The starting design was a 79-residue minibinder set against a cysteine proteinase inhibitor from the grass family, Poaceae.

Target sequence: MAEAAHGGGLRGRGVLLGGVQDAPAGRENDLETIELARFAVAEHNAKANALLEFEKLVKVRQQVVAGCMHYFTIEVKEGGAKKLYEAKVWEKAWENFKQLQEFKPAA

Starting design: SLYIELEPPIRYDEDKDIAYGTVHFYQEIGGKPRIETFKVELNVKTRELKVLGIDVNLMSAQIRNAIRMLILEEFADQQ

Structure prediction before any mutation:
């Protein structure tokens, strides 16, 4: 969106932030980030009545929103086999808010 | 995507070197439009930013820098 939706034309300065980017190196080992990935698996299990076992946070990408949109690649155990899933988690740290937005098998 | 808009004009207290403003965050998450509004204060000399009611260190550096630049550009235009 190139301009604000205000009557009479654009009056305020604005800037657009976006784009999904790799998280800084080492984020996959950050304990707080891993807890968000565990949250994603737990939420999925509860909603889908599934029994995925979290094994490893493999990859983290992020997108600037109000807060952070985390894009996780997660290794889980499913039926005794290791598999990869992708998850999106919206976090607003200043509100202690988190919400699973998407959880699906990796392609 | 996150669109950040600064309401003109800012108020500047030259005794304190503080610019006071209001910013709006516009975005769509989960297919729903979301708008959040924050009162902000920037010391134009030290570049210290405050967002009222929030520990500003819990906002990303990209958001903090965007707010600083919007305020500084408006400040420069109002001089």
């Amino acid at each position: 969106m190139a301009e604000a939706a205000h009557g009479g034309g654009l009056r305020g300065r604005g800037v657009l932030l976006g784009g999904v980017q790799d998280a800084p190196a080492g984020r996959e080992n950050d304990l707080e980030t891993i807890e968000l990935a565990r949250f994603a698996v737990a939420e999925h299990n509860a909603k889908a009545n599934a029994l995925l076992e979290f094994e490893k946070l493999v990859k983290v990408r992020q997108q600037v929103v109000a807060g952070c949109m985390h894009y996780f690649t997660i290794e889980v155990k499913e039926g005794g086999a290791k598999k990869l899933y992708e998850a999106k988690v919206w976090e607003k740290a200043w509100e202690n808010f988190k919400q699973l937005q998407e959880f699906k098998p990796a392609a | 995507s996150l669109y950040i808009e600064l309401e003109p004009p800012i108020r500047y207290d030259e005794d304190k070197d503080i610019a006071y403003g209001t910013v709006h965050f516009y975005q769509e998450i989960g297919g729903k439009p979301r708008i959040e509004t924050f009162k902000v204060e920037l010391n134009v000399k030290t570049r210290e930013l405050k967002v009222l009611g929030i520990d500003v260190n819990l906002m990303s550096a990209q958001i903090r820098n965007a707010i600083r630049m919007l305020i500084l550009e408006e400040f420069a235009d109002q001089q």

The binder's first strand ran alongside the target's N-terminal loop, making backbone hydrogen bonds to Arg13, Val15 and Leu17. Its third and fourth strands faced target Val65, Ala66, Trp90 and Lys92, a loop covered Trp94, and its helix reached Val64 and Arg13. All structures and outcomes here were computed, and none was measured in an assay.

The first design combined I4V, Q27F, I29L and Q62E, and scored about level with the start, which remained the working design. Val4 kept the backbone bond to target Val15. Phe27 gave up a hydrogen bond to target Ala66 but reached Trp90, possibly an even trade.

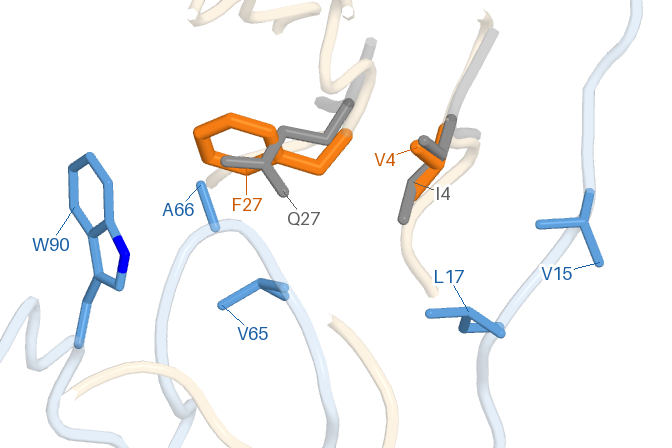
Q27F and I4V near target Val15, Ala66 and Trp90, with old side chains gray, new ones orange and target residues blue. Each close-up shows one of several predicted models, with close polar atoms joined by dashes; the text counts only contacts that most of the models share.

L58F was predicted to weaken binding. Leu58 had rested against target Ala93 and Trp94, and the variant could not be placed reliably. The ring may have been too bulky there.

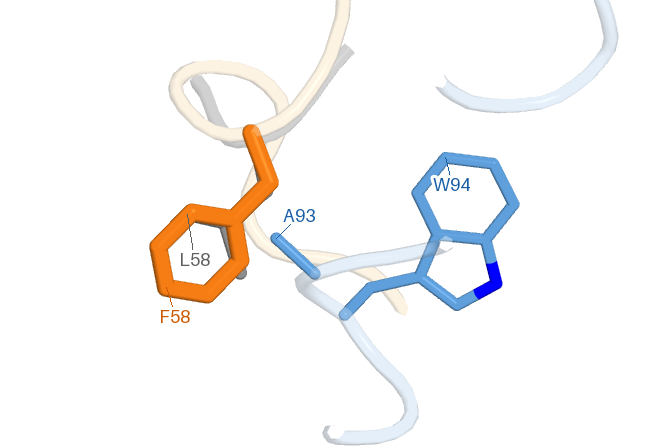
L58F beside target Ala93 and Trp94.

Y3V left predicted binding about unchanged and was not kept. Tyr3 had lain along target Gly14, Val15 and Leu16, while valine only grazed the last two, suggesting that the ring added little.

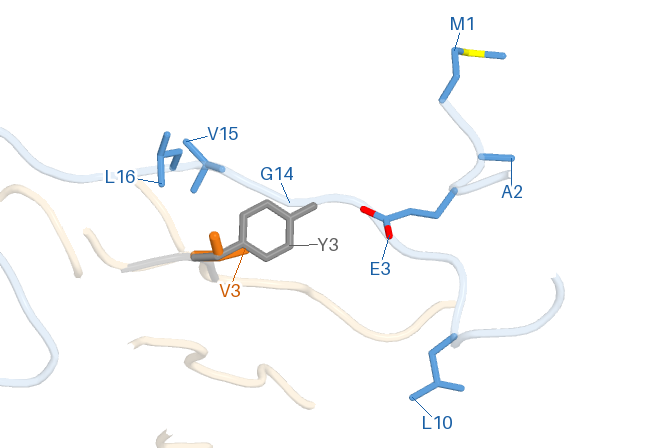
Y3V near target Gly14, Val15 and Leu16.

E73Y also scored on a par with the start and was set aside. Glu73 had touched and hydrogen-bonded to target Arg13, whereas tyrosine found no lasting partner, so those contacts appeared dispensable.

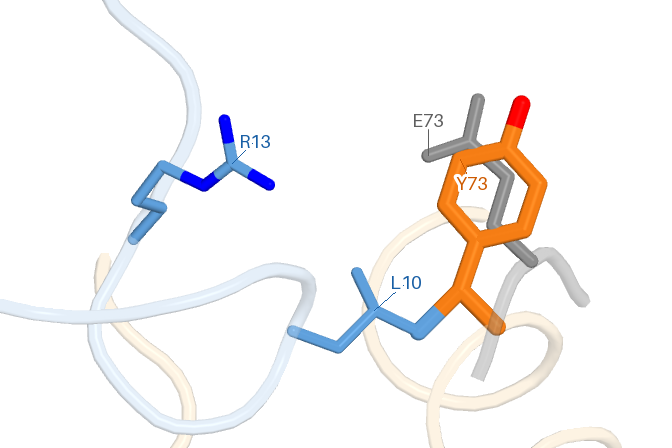
E73Y near target Leu10 and Arg13.

E36R was predicted to impair binding severely. Glu36 had formed a salt bridge with target Lys92, and no dependable binding mode emerged without it. Arginine probably turned that attraction into repulsion.

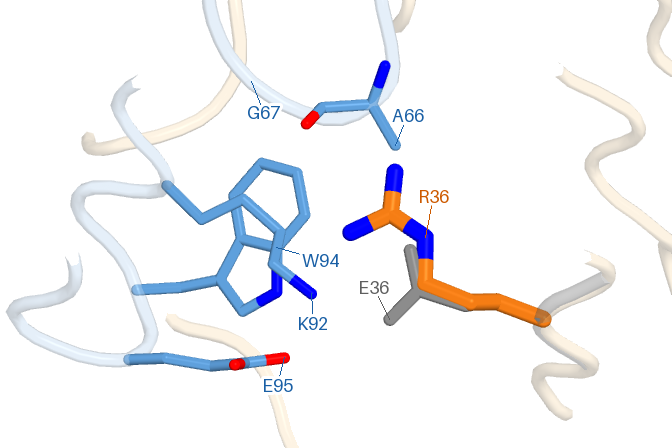
E36R overlaid on the earlier pose, near target Lys92 and Glu95.

Together, L2P, R34H and S60D were predicted to strengthen binding, and became part of the working design. Pro2 kept the backbone bond to target Leu17 and leaned on Leu17 and Gln63 in place of Val65. His34 stayed on target Trp90, and Asp60 met Val64 more fully than serine had. Proline may have stiffened the binder's N-terminus, though the three effects were not separated.

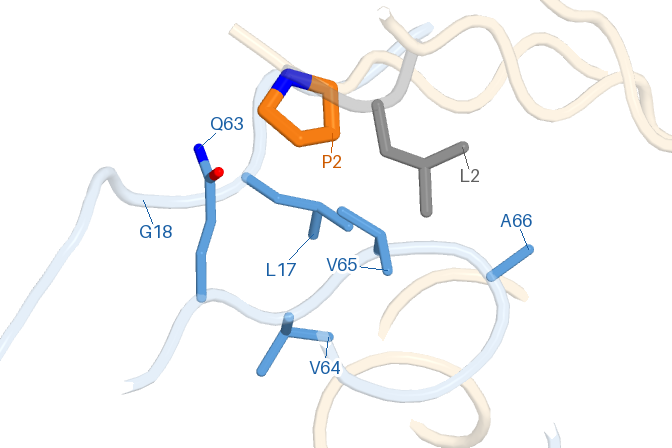
L2P near target Leu17, Gln63 and Val65.

A design with Y3E, I29R and L70I scored far below the new working design, and its placement was uncertain. Tyr3 and Leu70 had lined the target's N-terminal loop, and Ile29 had touched target Trp90. Putting charges at two largely nonpolar contacts was a plausible cause.

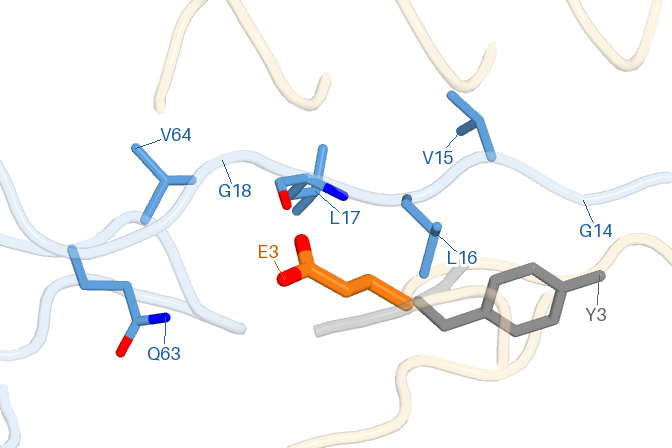
Y3E overlaid on the earlier pose, near target Gly14, Val15 and Leu16.

Y3E, P8D, L70Y and E74Q were predicted to weaken binding greatly. Asp8 lost proline's contact with target Gly12, and Gln74 lost the salt bridge to Arg13. Residues 3 and 70 touched less of the target, and the backbone bonds to its Val15 and Leu17 disappeared, suggesting that the strand pairing had loosened.

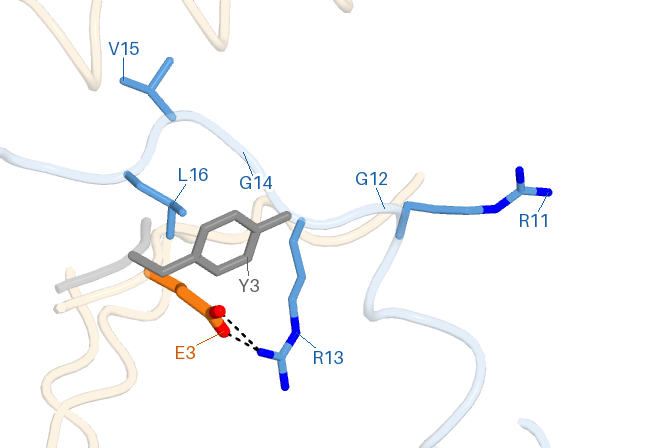
Y3E beside the target stretch from Arg11 to Leu16.

The combination of Y3T, H34S and L58A scored below the working design. Thr3 still met target Val15 and Leu16, and Ala58 still met Ala93 and Trp94, but Ser34 no longer reached Trp90. The smaller side chains may have covered the two tryptophans less well.

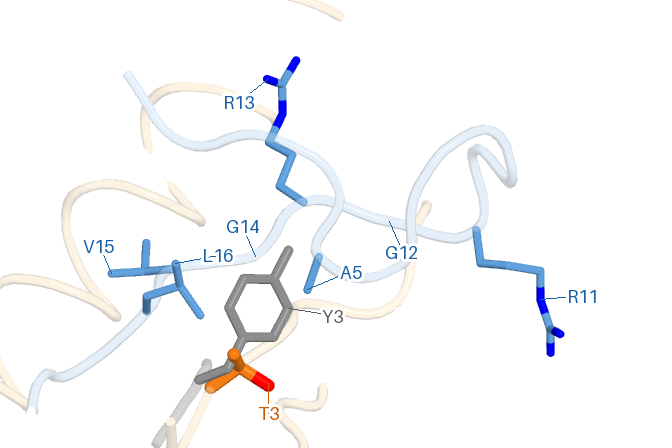
Y3T near target Ala5, Val15 and Leu16.

F38L, L58M and M59S were predicted to impair binding sharply. All three original residues had touched target Trp94, and the variant had no well-defined position. Disturbing the hydrophobic cluster around that indole was a likely reason, though no single mutation could be blamed.

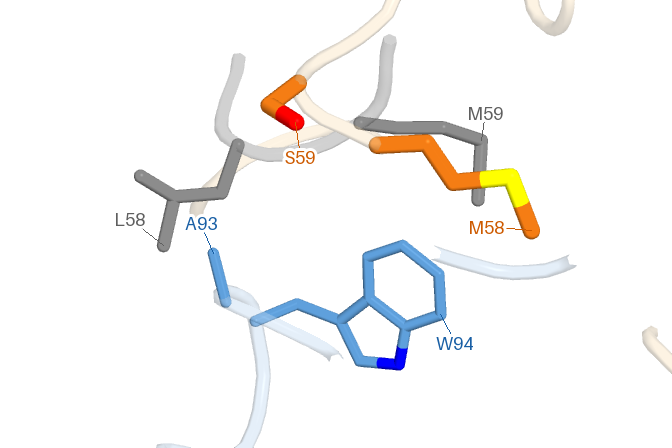
L58M and M59S overlaid on the earlier pose, beside target Ala93 and Trp94.

L58F, now made on the updated working design, again scored lower. Phenylalanine retained leucine's contacts with target Ala93 and Trp94, so the contacts did not explain the loss.

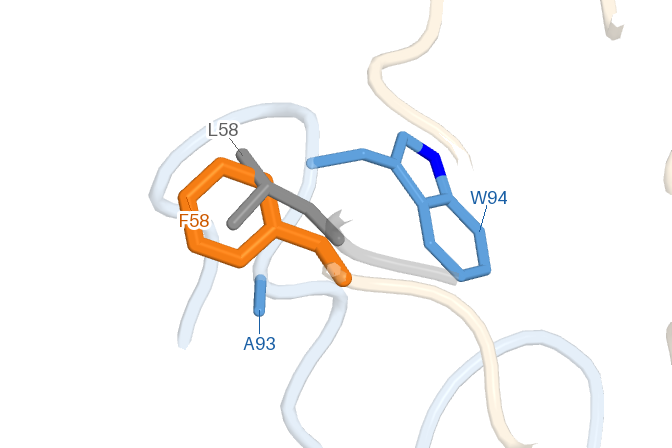
L58F next to target Ala93 and Trp94.

With E5L, E36D and L58P, the design scored far below the working design and could not be modelled with confidence. Glu5 had hydrogen-bonded to the backbone of target Gly12, which a leucine side chain cannot do. The shorter Asp36 may have struggled to reach target Lys92, and proline may have distorted the loop over Trp94.

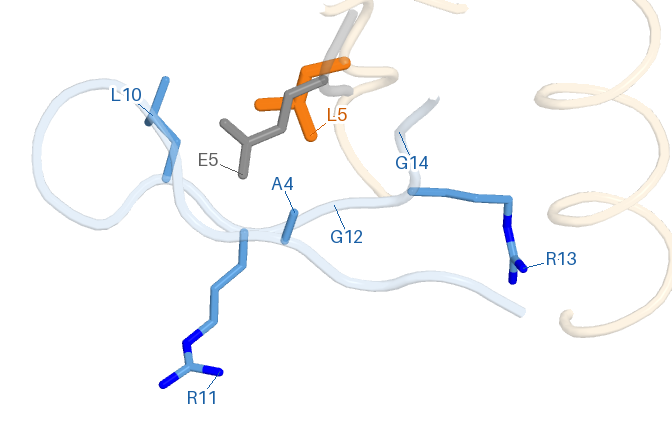
E5L near target Arg11, Gly12 and Arg13.

E5D, L6R, I29L and L70I were predicted to improve binding and were carried forward. Residue 5 moved from target Gly12 to Gly14, Arg6 lost the backbone bond to Arg13, Leu29 stayed on Trp90, and Ile70 left Arg13 and Gly14 to brush Val15. Meanwhile, binder Pro2 and Gln27 gained contact with target Val65, and binder Ile4 with Val15. Better seating there may have outweighed the losses.

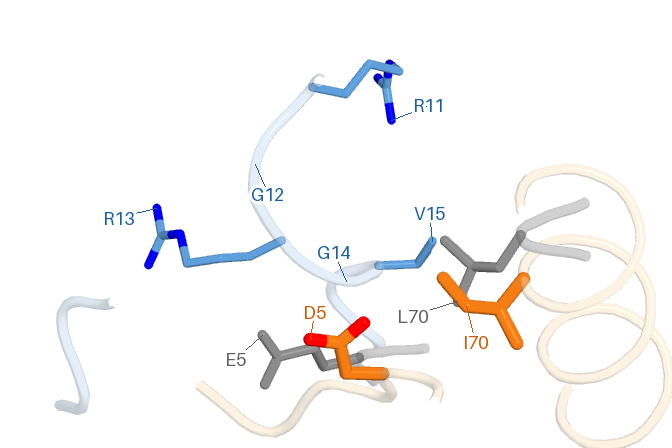
E5D and L70I near target Gly12, Arg13, Gly14 and Val15.

A design carrying Y3F, L29A, L58Y and Q62N was predicted to bind much more weakly, and its position was unresolved. The original residues had touched target Leu16, Trp90, Trp94 and Val64, respectively. Alanine may have uncovered Trp90, and Tyr58 echoed the unfavorable phenylalanine at that site.

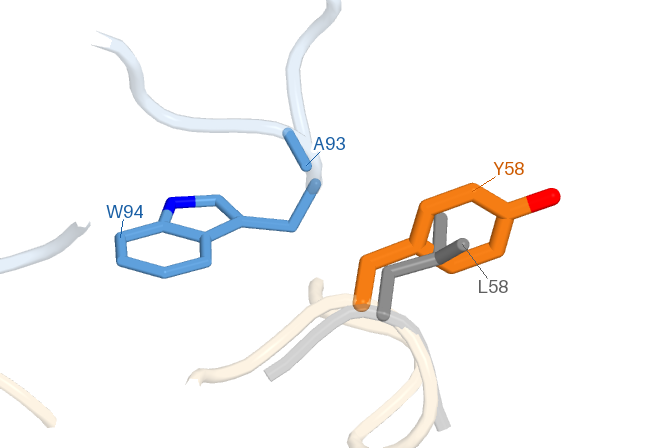
L58Y overlaid on the earlier pose, beside target Ala93 and Trp94.

P2L, Y3I, Q27Y and I54V together scored far below the working design. Leu2 kept the backbone bond to target Leu17 but left Gln63, and residue 3 switched from Leu16 to Gly14. Tyr27 lost the hydrogen bond to target Ala66, while Val54 remained on Trp94. Binder Phe25 also parted from target Leu17 and Val65, suggesting a poorer central fit.

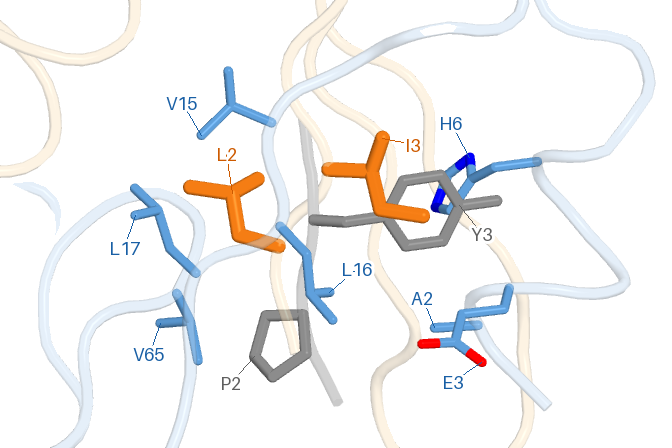
P2L and Y3I near target Val15, Leu16, Leu17 and Val65.

F38Q alone was predicted to weaken binding drastically. Phe38 had touched target Ala66 and Trp94, and the variant yielded no trustworthy arrangement. A polar amide was probably a poor substitute for the ring on this nonpolar surface.

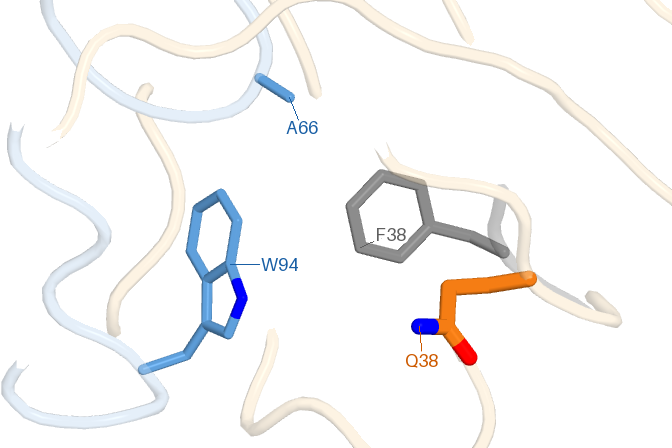
F38Q overlaid on the earlier pose, near target Ala66 and Trp94.

The single reversion P2L was predicted to impair binding heavily. The binder slid along the target's N-terminal loop: the backbone bond of residue 2 moved from Leu17 to Arg13, and that of Ile4 from Val15 to Arg11. Proline thus mattered in this design, perhaps by favoring the original register, although other designs had held that register with leucine.

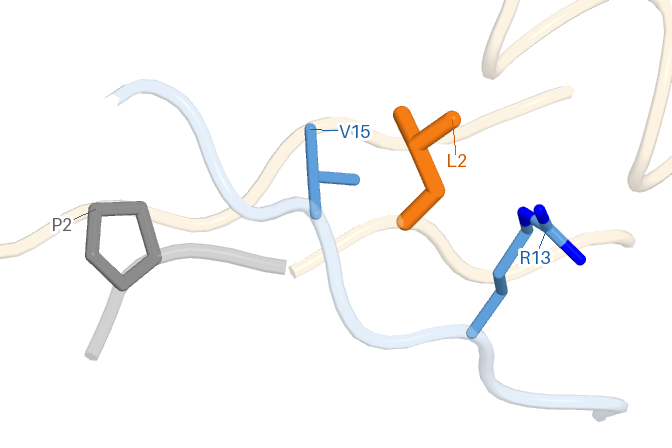
P2L near target Arg13 and Val15, with the old binder overlaid on the new pose.

F25L scored above the working design and was kept. Like phenylalanine, leucine touched target Leu17, Val65 and Ala66. Binder Leu58, Asp60 and Ala66 gained contacts with target Ala93, Val64 and Val15, respectively, while others lapsed, including that of binder Pro2 with Val65. The smaller side chain may have let the surfaces settle together, but the contacts gave no clear explanation.

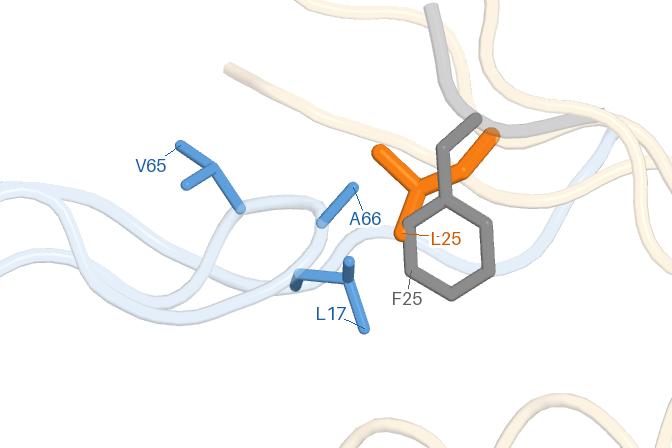
F25L beside target Leu17, Val65 and Ala66.

This was the best design overall, carrying L2P, E5D, L6R, F25L, I29L, R34H, S60D and L70I. It scored far above the start, and its interface was predicted with confidence.

Final design: SPYIDREPPIRYDEDKDIAYGTVHLYQELGGKPHIETFKVELNVKTRELKVLGIDVNLMDAQIRNAIRMIILEEFADQQ

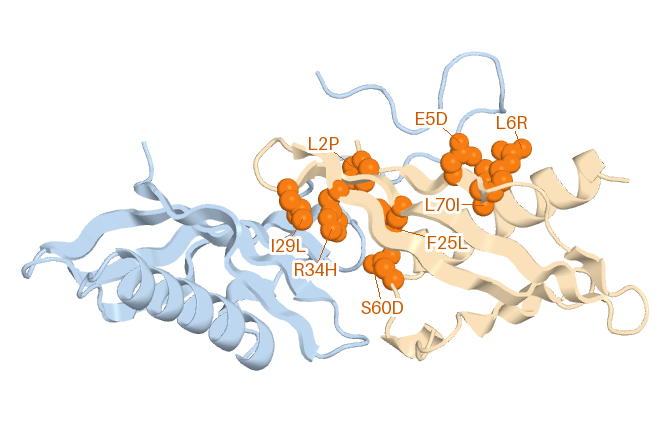
The final complex, with the target pale blue, the binder pale orange and side chains that differ from the start as orange spheres.

The predictions favored a binder whose N-terminal backbone paired with target Val15 and Leu17, with proline at position 2. In the center, they preferred leucine to phenylalanine at 25, against target Leu17, Val65 and Ala66. They also favored covering both target tryptophans, Trp90 with Leu29 and His34, and Trp94 with the hydrophobic Phe38, Ile54, Leu58 and Met59, while Glu36 paired with target Lys92.

The clearest things to avoid were a return to leucine at 2, a positive charge at 36, a polar residue at 38 and an aromatic ring at 58. Position 3 tolerated valine. Glutamate there, and small side chains at 29 or 34, appeared only in lower-scoring combinations, so the case against them was less certain.